The target is a helix-turn-helix protein from Rhizobium sp. BK376, possibly a single domain of it.

Target sequence: MPPPPLLRAARAILGLTQIQLGEKSGVAHTTVRRLEQSVADVKPETAYKLVLAFSELGIEFARPAAGVGWRLSLRTDKR

Starting antibody Fv, with heavy (HC) and light (LC) chains each numbered sequentially: VH: EVQLVESGGGLVKPGGSLKLSCAASGFNMYFKLMSWVRQSPEKRLEWVAEVILILGLKYYPDTLTGRFTISRDNAKNTLYLEMTSLRSEDTAMYYCASFGTTKEYWGQGTLVTVSA VL: DIVMTQSPSSLAVSVGEKVTMSCRSSQSLLKEFFDIDSLAWFQQKPGQSPKMLIYWASSRASGVPDRFTGSGSGTDFTLTISSVQAEDLAVYYCKQSKSLTTFGGGTKLEIK

Backbone model:
């Protein structure tokens, strides 16, 4: 699960409300709110749905690896 | 019900220009990854433009850079492909598509023929 | 760009026969977060637009018959039709969506 600051940042990049993200992802907006406020245990299905919704809108998350923490990028980010 | 309807294809001479339209109904393309894909007479499928409208991100293959431009009319839920400096190799059926992970939608296509 | 290579370019079989076709990518199609391969298979019947058969390498799209099976991972993928029907006459394409969309060259399936 991406950490709360990255979830908030991703939603802000898209300009979506928590309700709109909930509608897009099929995750209840109250769950979106909780996940954006604190690290919480969620079913793998919930994490999957939320990250899939971001991926379909051009935002990709990558898990920590090789001494680098969680990352957020845009589709075909060529910095 | 989702529908994508392409229009604006036709016969054009080499060096000419053409603007294709894709009218969407049943969804808001602002929240979708939208693409133009062409199919040659040899049935090869080739991506020619991609847009993530909510992010304002537009992508083109290097081979077509500078000749094709994707744009949108926010008021009409309509995507456009402006093609310039057309060549015979651009002869193809042009499809508008919405690419999601588990659902994809394609229009019927509009034929572009570039011939002297 | 990720290059997609399909083989064979064409084949002909009789109704009821098993068909296997291959798609290979120049890079792994694994999406890190999902632990899934971003590979889809499409069917295009004569005179029609492409229709998705398989997504995530092995998941059947809604309404797709059980005879269509996707398999493989990483860079090597296979579409299998267990018992070909006359209506399966089409060109079959693989497509990657890990990065900017690219397609395989297609496999034309003919019915004898």
């Amino acid at each position: 699960m991406p950490p709360p600051p990255l979830l908030r940042a991703a939603r802000a990049i898209l300009g979506l409300t928590q309700i709109q993200l909930g509608e897009k992802s099929g995750v209840a907006h109250t769950t979106v709110r909780r996940l954006e406020q604190s690290v919480a245990d969620v079913k793998p299905e919930t994490a999957y749905k939320l990250v899939l919704a971001f991926s379909e809108l051009g935002i990709e998350f990558a898990r920590p690896a090789a001494g680098v923490g969680w990352r957020l990028s845009l589709r075909t980010d060529k910095r | 019900e989702v529908q994508l309807v392409e229009s604006g294809g036709g016969l054009v001479k080499p060096g000419g220009s053409l603007k294709l339209s894709c009218a969407a109904s049943g969804f808001n393309m602002y929240f979708k990854l939208m693409s133009w894909v062409r199919q040659s007479p040899e049935k090869r499928l080739e991506w020619v433009a991609e847009v993530i409208l909510i992010l304002g991100l537009k992508y083109y293959p290097d081979t077509l850079t500078g000749r094709f431009t994707i744009s949108r009319d926010n008021a009409k839920n309509t995507l456009y492909l402006e093609m310039t400096s057309l060549r015979s190799e651009d002869t193809a059926m042009y499809y508008c598509a919405s690419f999601g992970t588990t659902k994809e939608y394609w229009g019927q296509g509009t034929l572009v023929t570039v011939s002297a | 760009d990720i290059v997609m290579t399909q083989s064979p370019s064409s084949l002909a079989v009789s109704v009821g026969e098993k068909v296997t076709m291959s798609c290979r990518s120049s890079q792994s199609l694994l999406k890190e977060f999902f632990d899934i391969d971003s590979l889809a298979w499409f069917q295009q019947k004569p005179g029609q637009s492409p229709k998705m058969l398989i997504y995530w390498a092995s998941s059947r799209a809604s309404g797709v018959p059980d005879r269509f099976t996707g398999s493989g991972s990483g860079t090597d993928f296979t579409l299998t039709i267990s018992s070909v029907q006359a209506e399966d006459l089409a060109v079959y394409y693989c497509k990657q969506s890990k990065s900017l969309t690219t397609f395989g060259g297609g496999t034309k399936l003919e019915i004898k």

All structures and outcomes here were computed by a structure prediction model, not measured, and real binding may differ.

The first variant combined HC L55Y with LC E32L/F33I. HC L55 lay against target L14 and G58, while LC E32 had no stable partner. LC F33 nestled among target P2, V51, R63 and W70 and hydrogen-bonded to R63 through its backbone. Predicted binding was much weaker, and the model could not place the antibody reliably. Losing the flat LC F33 ring may have mattered, but the three mutations were not separated.

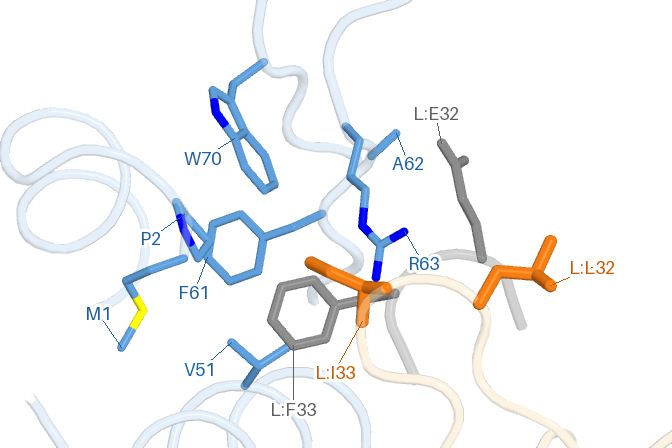
LC F33I and E32L near target P2, V51, R63 and W70, with old side chains gray, new ones orange and target residues blue. Throughout, dashed lines are the polar contacts of just the one model drawn; the discussion ignores those that don't recur across predictions.

Next came HC Y59S with LC F33Y. HC Y59 had touched target T76 and hydrogen-bonded to the R75 backbone. This variant outperformed the start in silico and became the working design. HC S59 bonded to the backbone of target T76 and K78, while K78 gained salt bridges to HC D62 and LC D1 and a backbone bond to HC Y60. LC Y33 kept the old ring's contacts except target P2. The smaller serine plausibly let the target's tail settle closer.

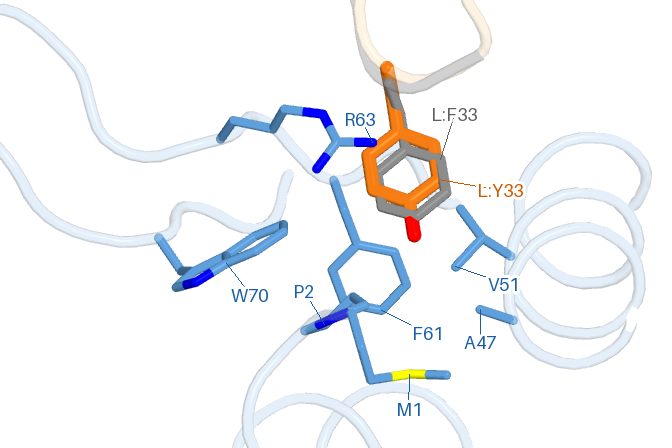
LC F33Y beside target V51, R63 and W70.

HC F31L/E50L/T101V altered three contact residues. HC F31 touched target L16, HC E50 formed a salt bridge with target R75, and HC T101 touched target L52 and E56 and hydrogen-bonded to the latter. The combination was computed to be highly unfavorable, with no dependable binding geometry. Leucine cannot pair with arginine, nor can valine supply threonine's hydroxyl, so lost polar contacts are a possible cause.

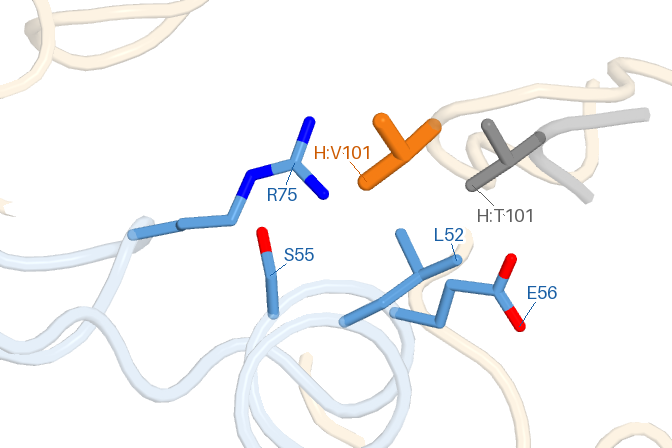
HC T101V with target L52, S55, E56 and R75.

HC E50K reversed the charge facing target R75, and LC Y33G removed the ring lying against target V51, R63 and W70. By the model, this variant was far less likely to bind. No trustworthy complex emerged. Either repulsion between lysine and arginine or the gap left by glycine could have been responsible.

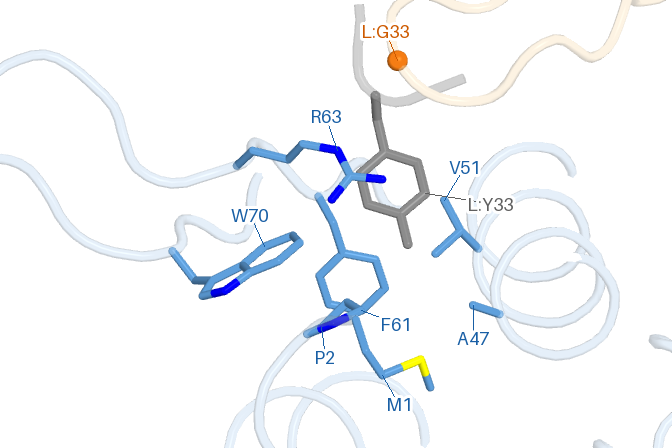
LC Y33G near target V51, R63 and W70.

HC S59Y/E104D with LC Y33F restored two starting residues and shortened a glutamate that had no lasting target contact. HC S59 had been bonding to the target's tail, and LC Y33 sat by target W70. The variant underperformed the working design in silico. HC Y59 touched only target D77, and HC Y60 and D62 let go of target K78. Since LC F33 still packed well, the tail seemed the likelier source of the loss.

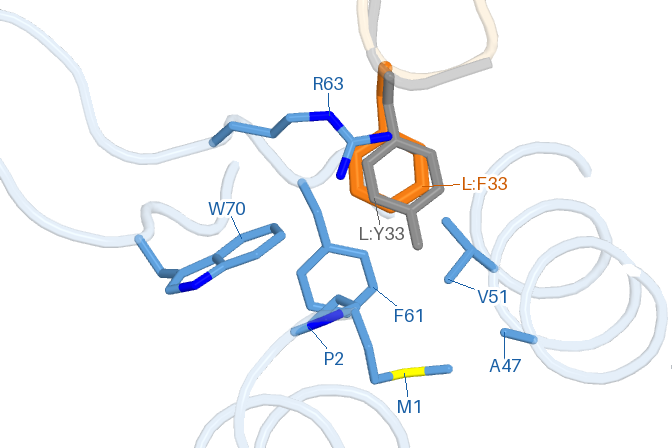
LC Y33F among target P2, V51, F61, R63 and W70.

HC E50Y/L55H/G100H replaced the partner of target R75, the leucine on target L14 and G58, and a glycine that grazed target E56. These mutations were expected to reduce affinity sharply, and the model found no convincing arrangement. The salt bridge was again impossible, and the added rings may have crowded the interface.

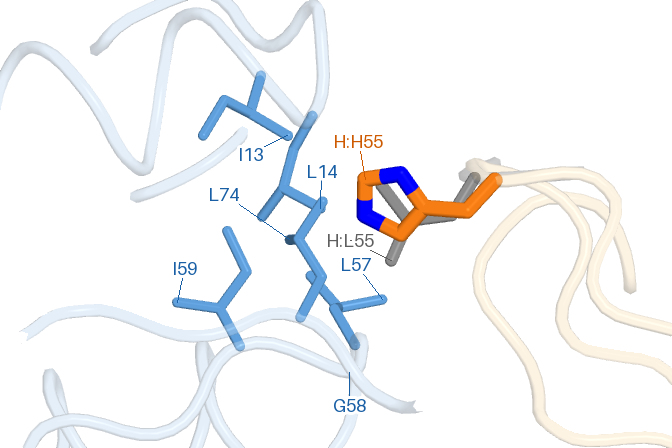
HC L55H near target L14, L57 and G58.

HC L57R was paired with LC W56G. The leucine had rested on target R75 and D77, and the tryptophan on target L52. Predicted binding was weaker. HC R57 touched target L74 and formed a salt bridge with D77, and LC E32 paired with target R71, but LC G56 made no steady contact. The new charge pairs apparently did not repay the lost hydrophobic packing.

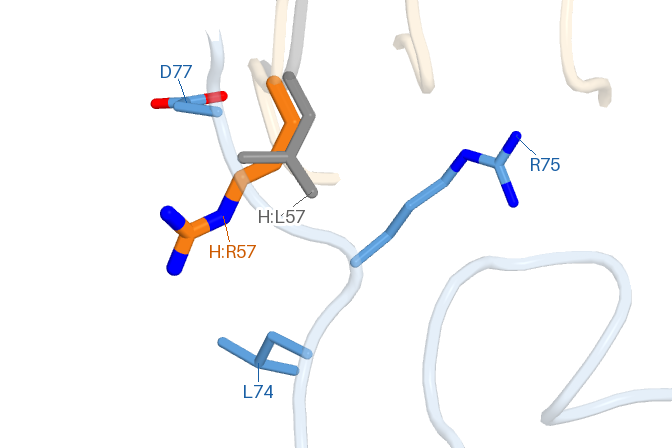
HC L57R with target L74, R75 and D77.

In HC F31I/K32Q/I54V, the old phenylalanine touched target L16, the lysine sat near the similarly charged target K24, and the isoleucine touched target L14 and L16. The set was computed to be favorable and became the working design. HC I31 packed against target E23 and K24, HC Q32 hydrogen-bonded to K24, and HC V54 kept the isoleucine's partners. HC S59 lost its bonds to the tail, while the HC K58 backbone gained one to target D77. Trading repulsion for a hydrogen bond probably helped, although no variant isolated it.

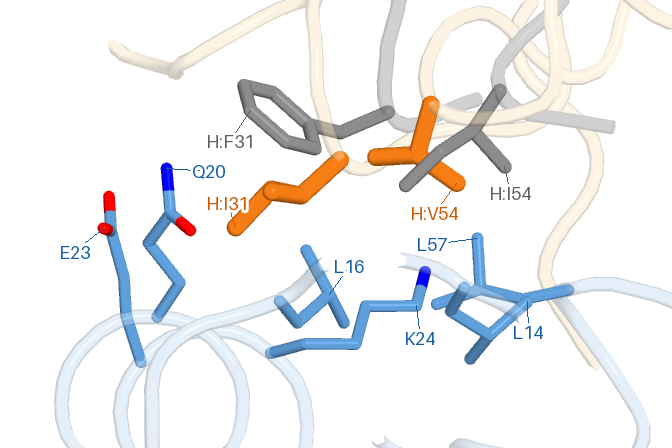
HC F31I and I54V near target L14, L16, E23 and K24.

HC L57V and LC F34L shrank two hydrophobic side chains. HC L57 now spanned target R75, T76 and D77, and LC F34 covered target Y48, V51, L52 and S55. The model rated this variant less likely to bind. HC V57 no longer reached target D77, LC L34 missed target S55, and neighboring LC Y33 lost target F61 and its bond to R63. The smaller residues seemingly covered these surfaces less fully.

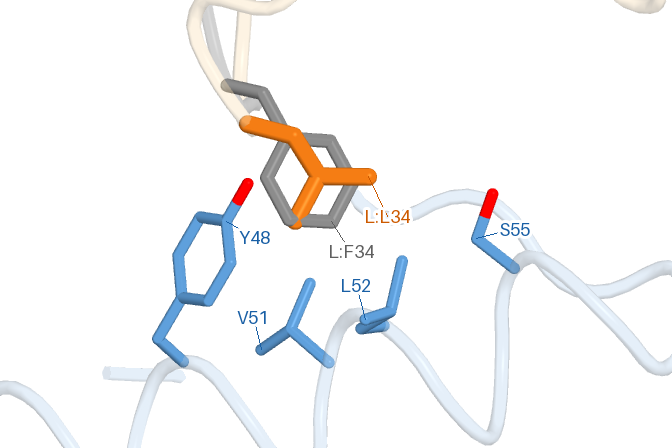
LC F34L against target Y48, V51, L52 and S55.

HC L33I/L57Y changed a leucine that only brushed target E56 and R75, along with the one spanning the tail. It underperformed badly in silico. HC I33 packed against target E56, but HC Y57 retained only target D77, and LC W56 lost a hydrogen bond to target Y48. Tyrosine may have fitted the tail poorly, though the contacts hardly explained so large a drop.

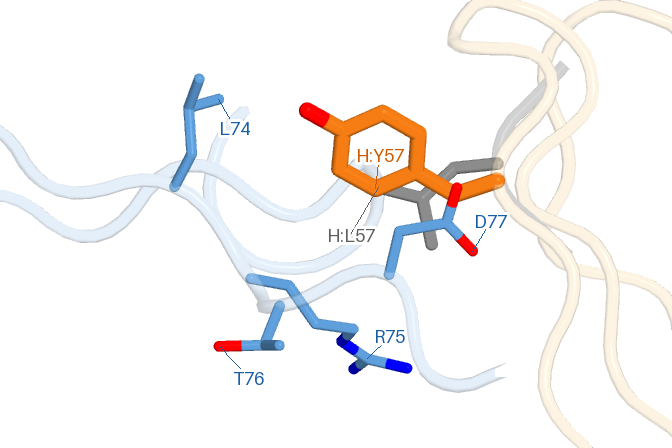
HC L57Y beside target R75, T76 and D77.

LC K31L/Y33F/L100P followed. LC K31 had a salt bridge to target E60 and a hydrogen bond to S55, LC Y33 filled its site by target W70, and LC L100 touched target K78. The mutations were expected to reduce affinity greatly. LC F33 and P100 preserved their predecessors' contacts, whereas LC L31 had no stable partner, and LC W56 lost its bond to target Y48. Removing the lysine's polar interactions was the most evident suspect.

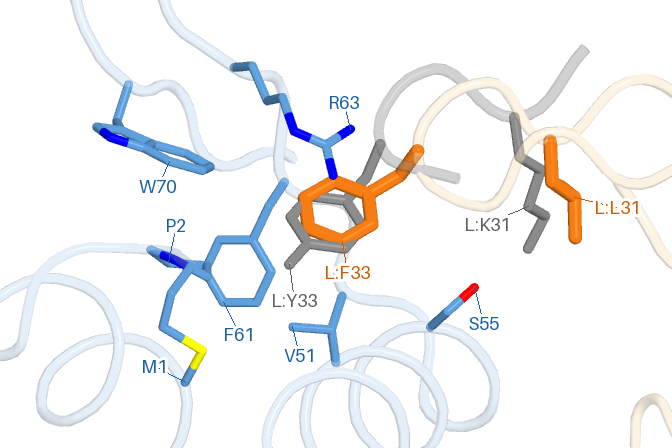
LC Y33F and K31L near target V51, S55, R63 and W70.

HC L33P/F99L/T101L changed the leucine brushing target E56 and R75, a phenylalanine without steady target contact, and the threonine that touched target L52 and bonded to E56. Predicted binding was stronger, making this the working design. HC L101 packed against both target residues and kept the backbone bond to E56, and HC T102 also reached target L52. HC P33 made only glancing contact, and HC L99 nothing steady. Better hydrophobic coverage may have outweighed the lost hydrogen bonds of the threonine hydroxyl and of LC K31 to target S55, though indirect effects of the other mutations were also possible.

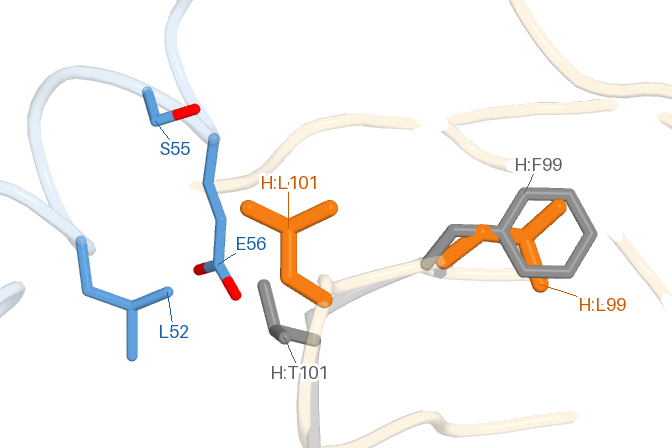
HC T101L and F99L with target L52, S55 and E56.

HC L53I/L101I was combined with LC W56S. HC L53 lay against target L14, L16 and L57, HC L101 against target L52 and E56, and LC W56 hydrogen-bonded to target Y48. This was computed to be strongly unfavorable. HC I101 kept its contacts, but HC I53 and LC S56 lost theirs, and LC F34 slipped off target L52 and S55. Isoleucine branches closer to the backbone than leucine, which may have kept HC I53 from the leucine patch.

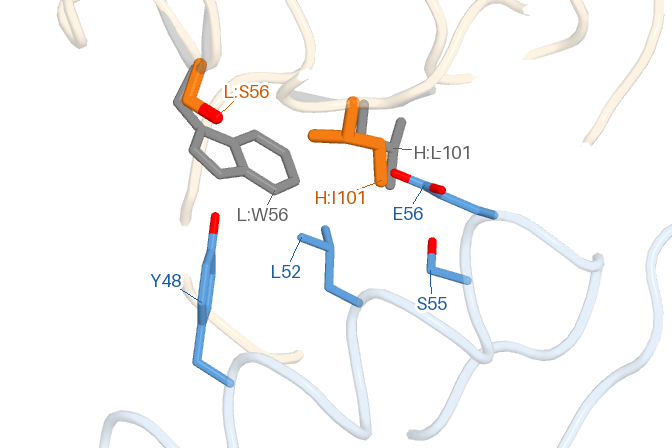
HC L101I and LC W56S near target Y48, L52 and E56.

HC I52W/L101N enlarged a residue resting on target R75 and put a polar amide in place of the leucine on target L52 and E56. The variant was much less likely to bind, by the model. HC W52 spread across target E56, L57, G58 and R75, yet HC N101 lost its backbone bond to E56, and both it and HC T102 left target L52. Extra contacts from a bulky ring apparently could not offset those losses, and may have displaced the loop.

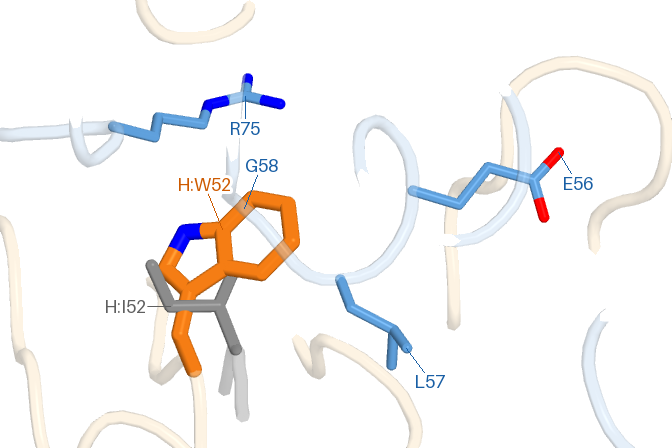
HC I52W with target E56, L57, G58 and R75.

HC V54F was joined by LC E32W/L100Q. HC V54 now touched target L57, G58 and L74, LC E32 touched target A62 and paired with R71, and LC L100 only skimmed target K78. Predicted binding was far weaker, with no reliable placement of the antibody. Crowding by the new rings or loss of the salt bridge could each have contributed.

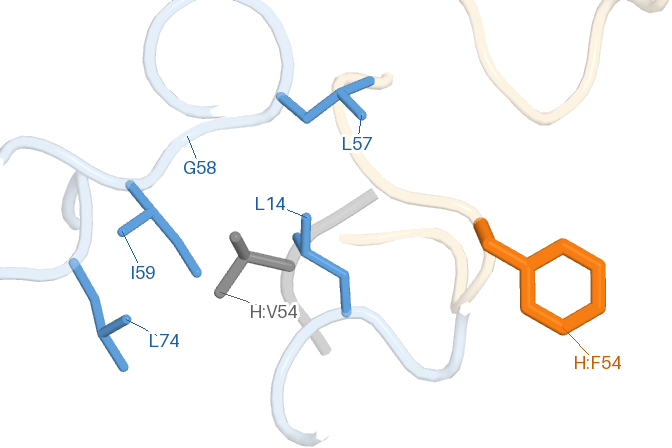
HC V54F near target L57, G58 and L74, with the variant overlaid on the earlier design's pose.

The best design overall carried HC F31I/K32Q/L33P/I54V/Y59S/F99L/T101L and LC F33Y. It far outperformed the start in silico, with a confidently predicted interface.

Final sequence: VH: EVQLVESGGGLVKPGGSLKLSCAASGFNMYIQPMSWVRQSPEKRLEWVAEVILVLGLKSYPDTLTGRFTISRDNAKNTLYLEMTSLRSEDTAMYYCASLGLTKEYWGQGTLVTVSA VL: DIVMTQSPSSLAVSVGEKVTMSCRSSQSLLKEYFDIDSLAWFQQKPGQSPKMLIYWASSRASGVPDRFTGSGSGTDFTLTISSVQAEDLAVYYCKQSKSLTTFGGGTKLEIK

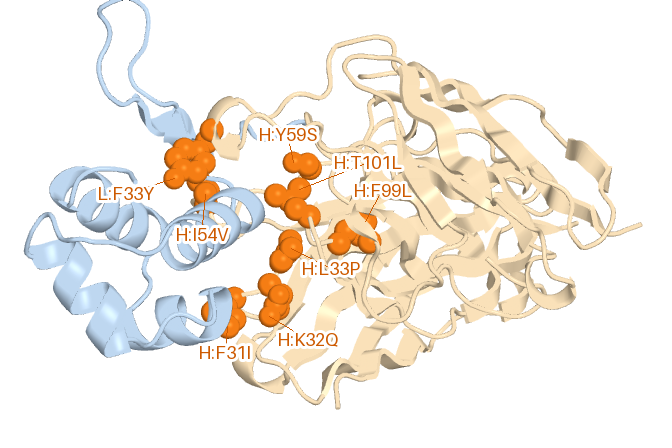
The whole final complex, with the target pale blue, the binder pale orange and side chains that differ from the start as orange spheres.

For this target, the predictions favor aromatic side chains at LC 33, against target V51, F61, R63 and W70, and at LC 34, against target Y48, V51, L52 and S55, with LC W56 beside target Y48. Medium-sized aliphatic residues suit the heavy chain: HC L53 and V54 on the patch spanning target L14, L16, L57 and L74, HC L101 on target L52, and HC I52 and L57 along the tail.

They also favor matched charges: HC E50 with target R75, LC K31 with target E60, LC E32 with target R71, and HC D62 and LC D1 with target K78. A small residue at HC 59 appears to leave room for the tail, and a neutral hydrogen-bonding one at HC 32 suits target K24. The changes to avoid are breaking those salt bridges, shrinking the light-chain aromatics, and putting rings at HC 52, 54, 55 or 57. Because every variant mixed mutations, these single-position preferences remain inferences.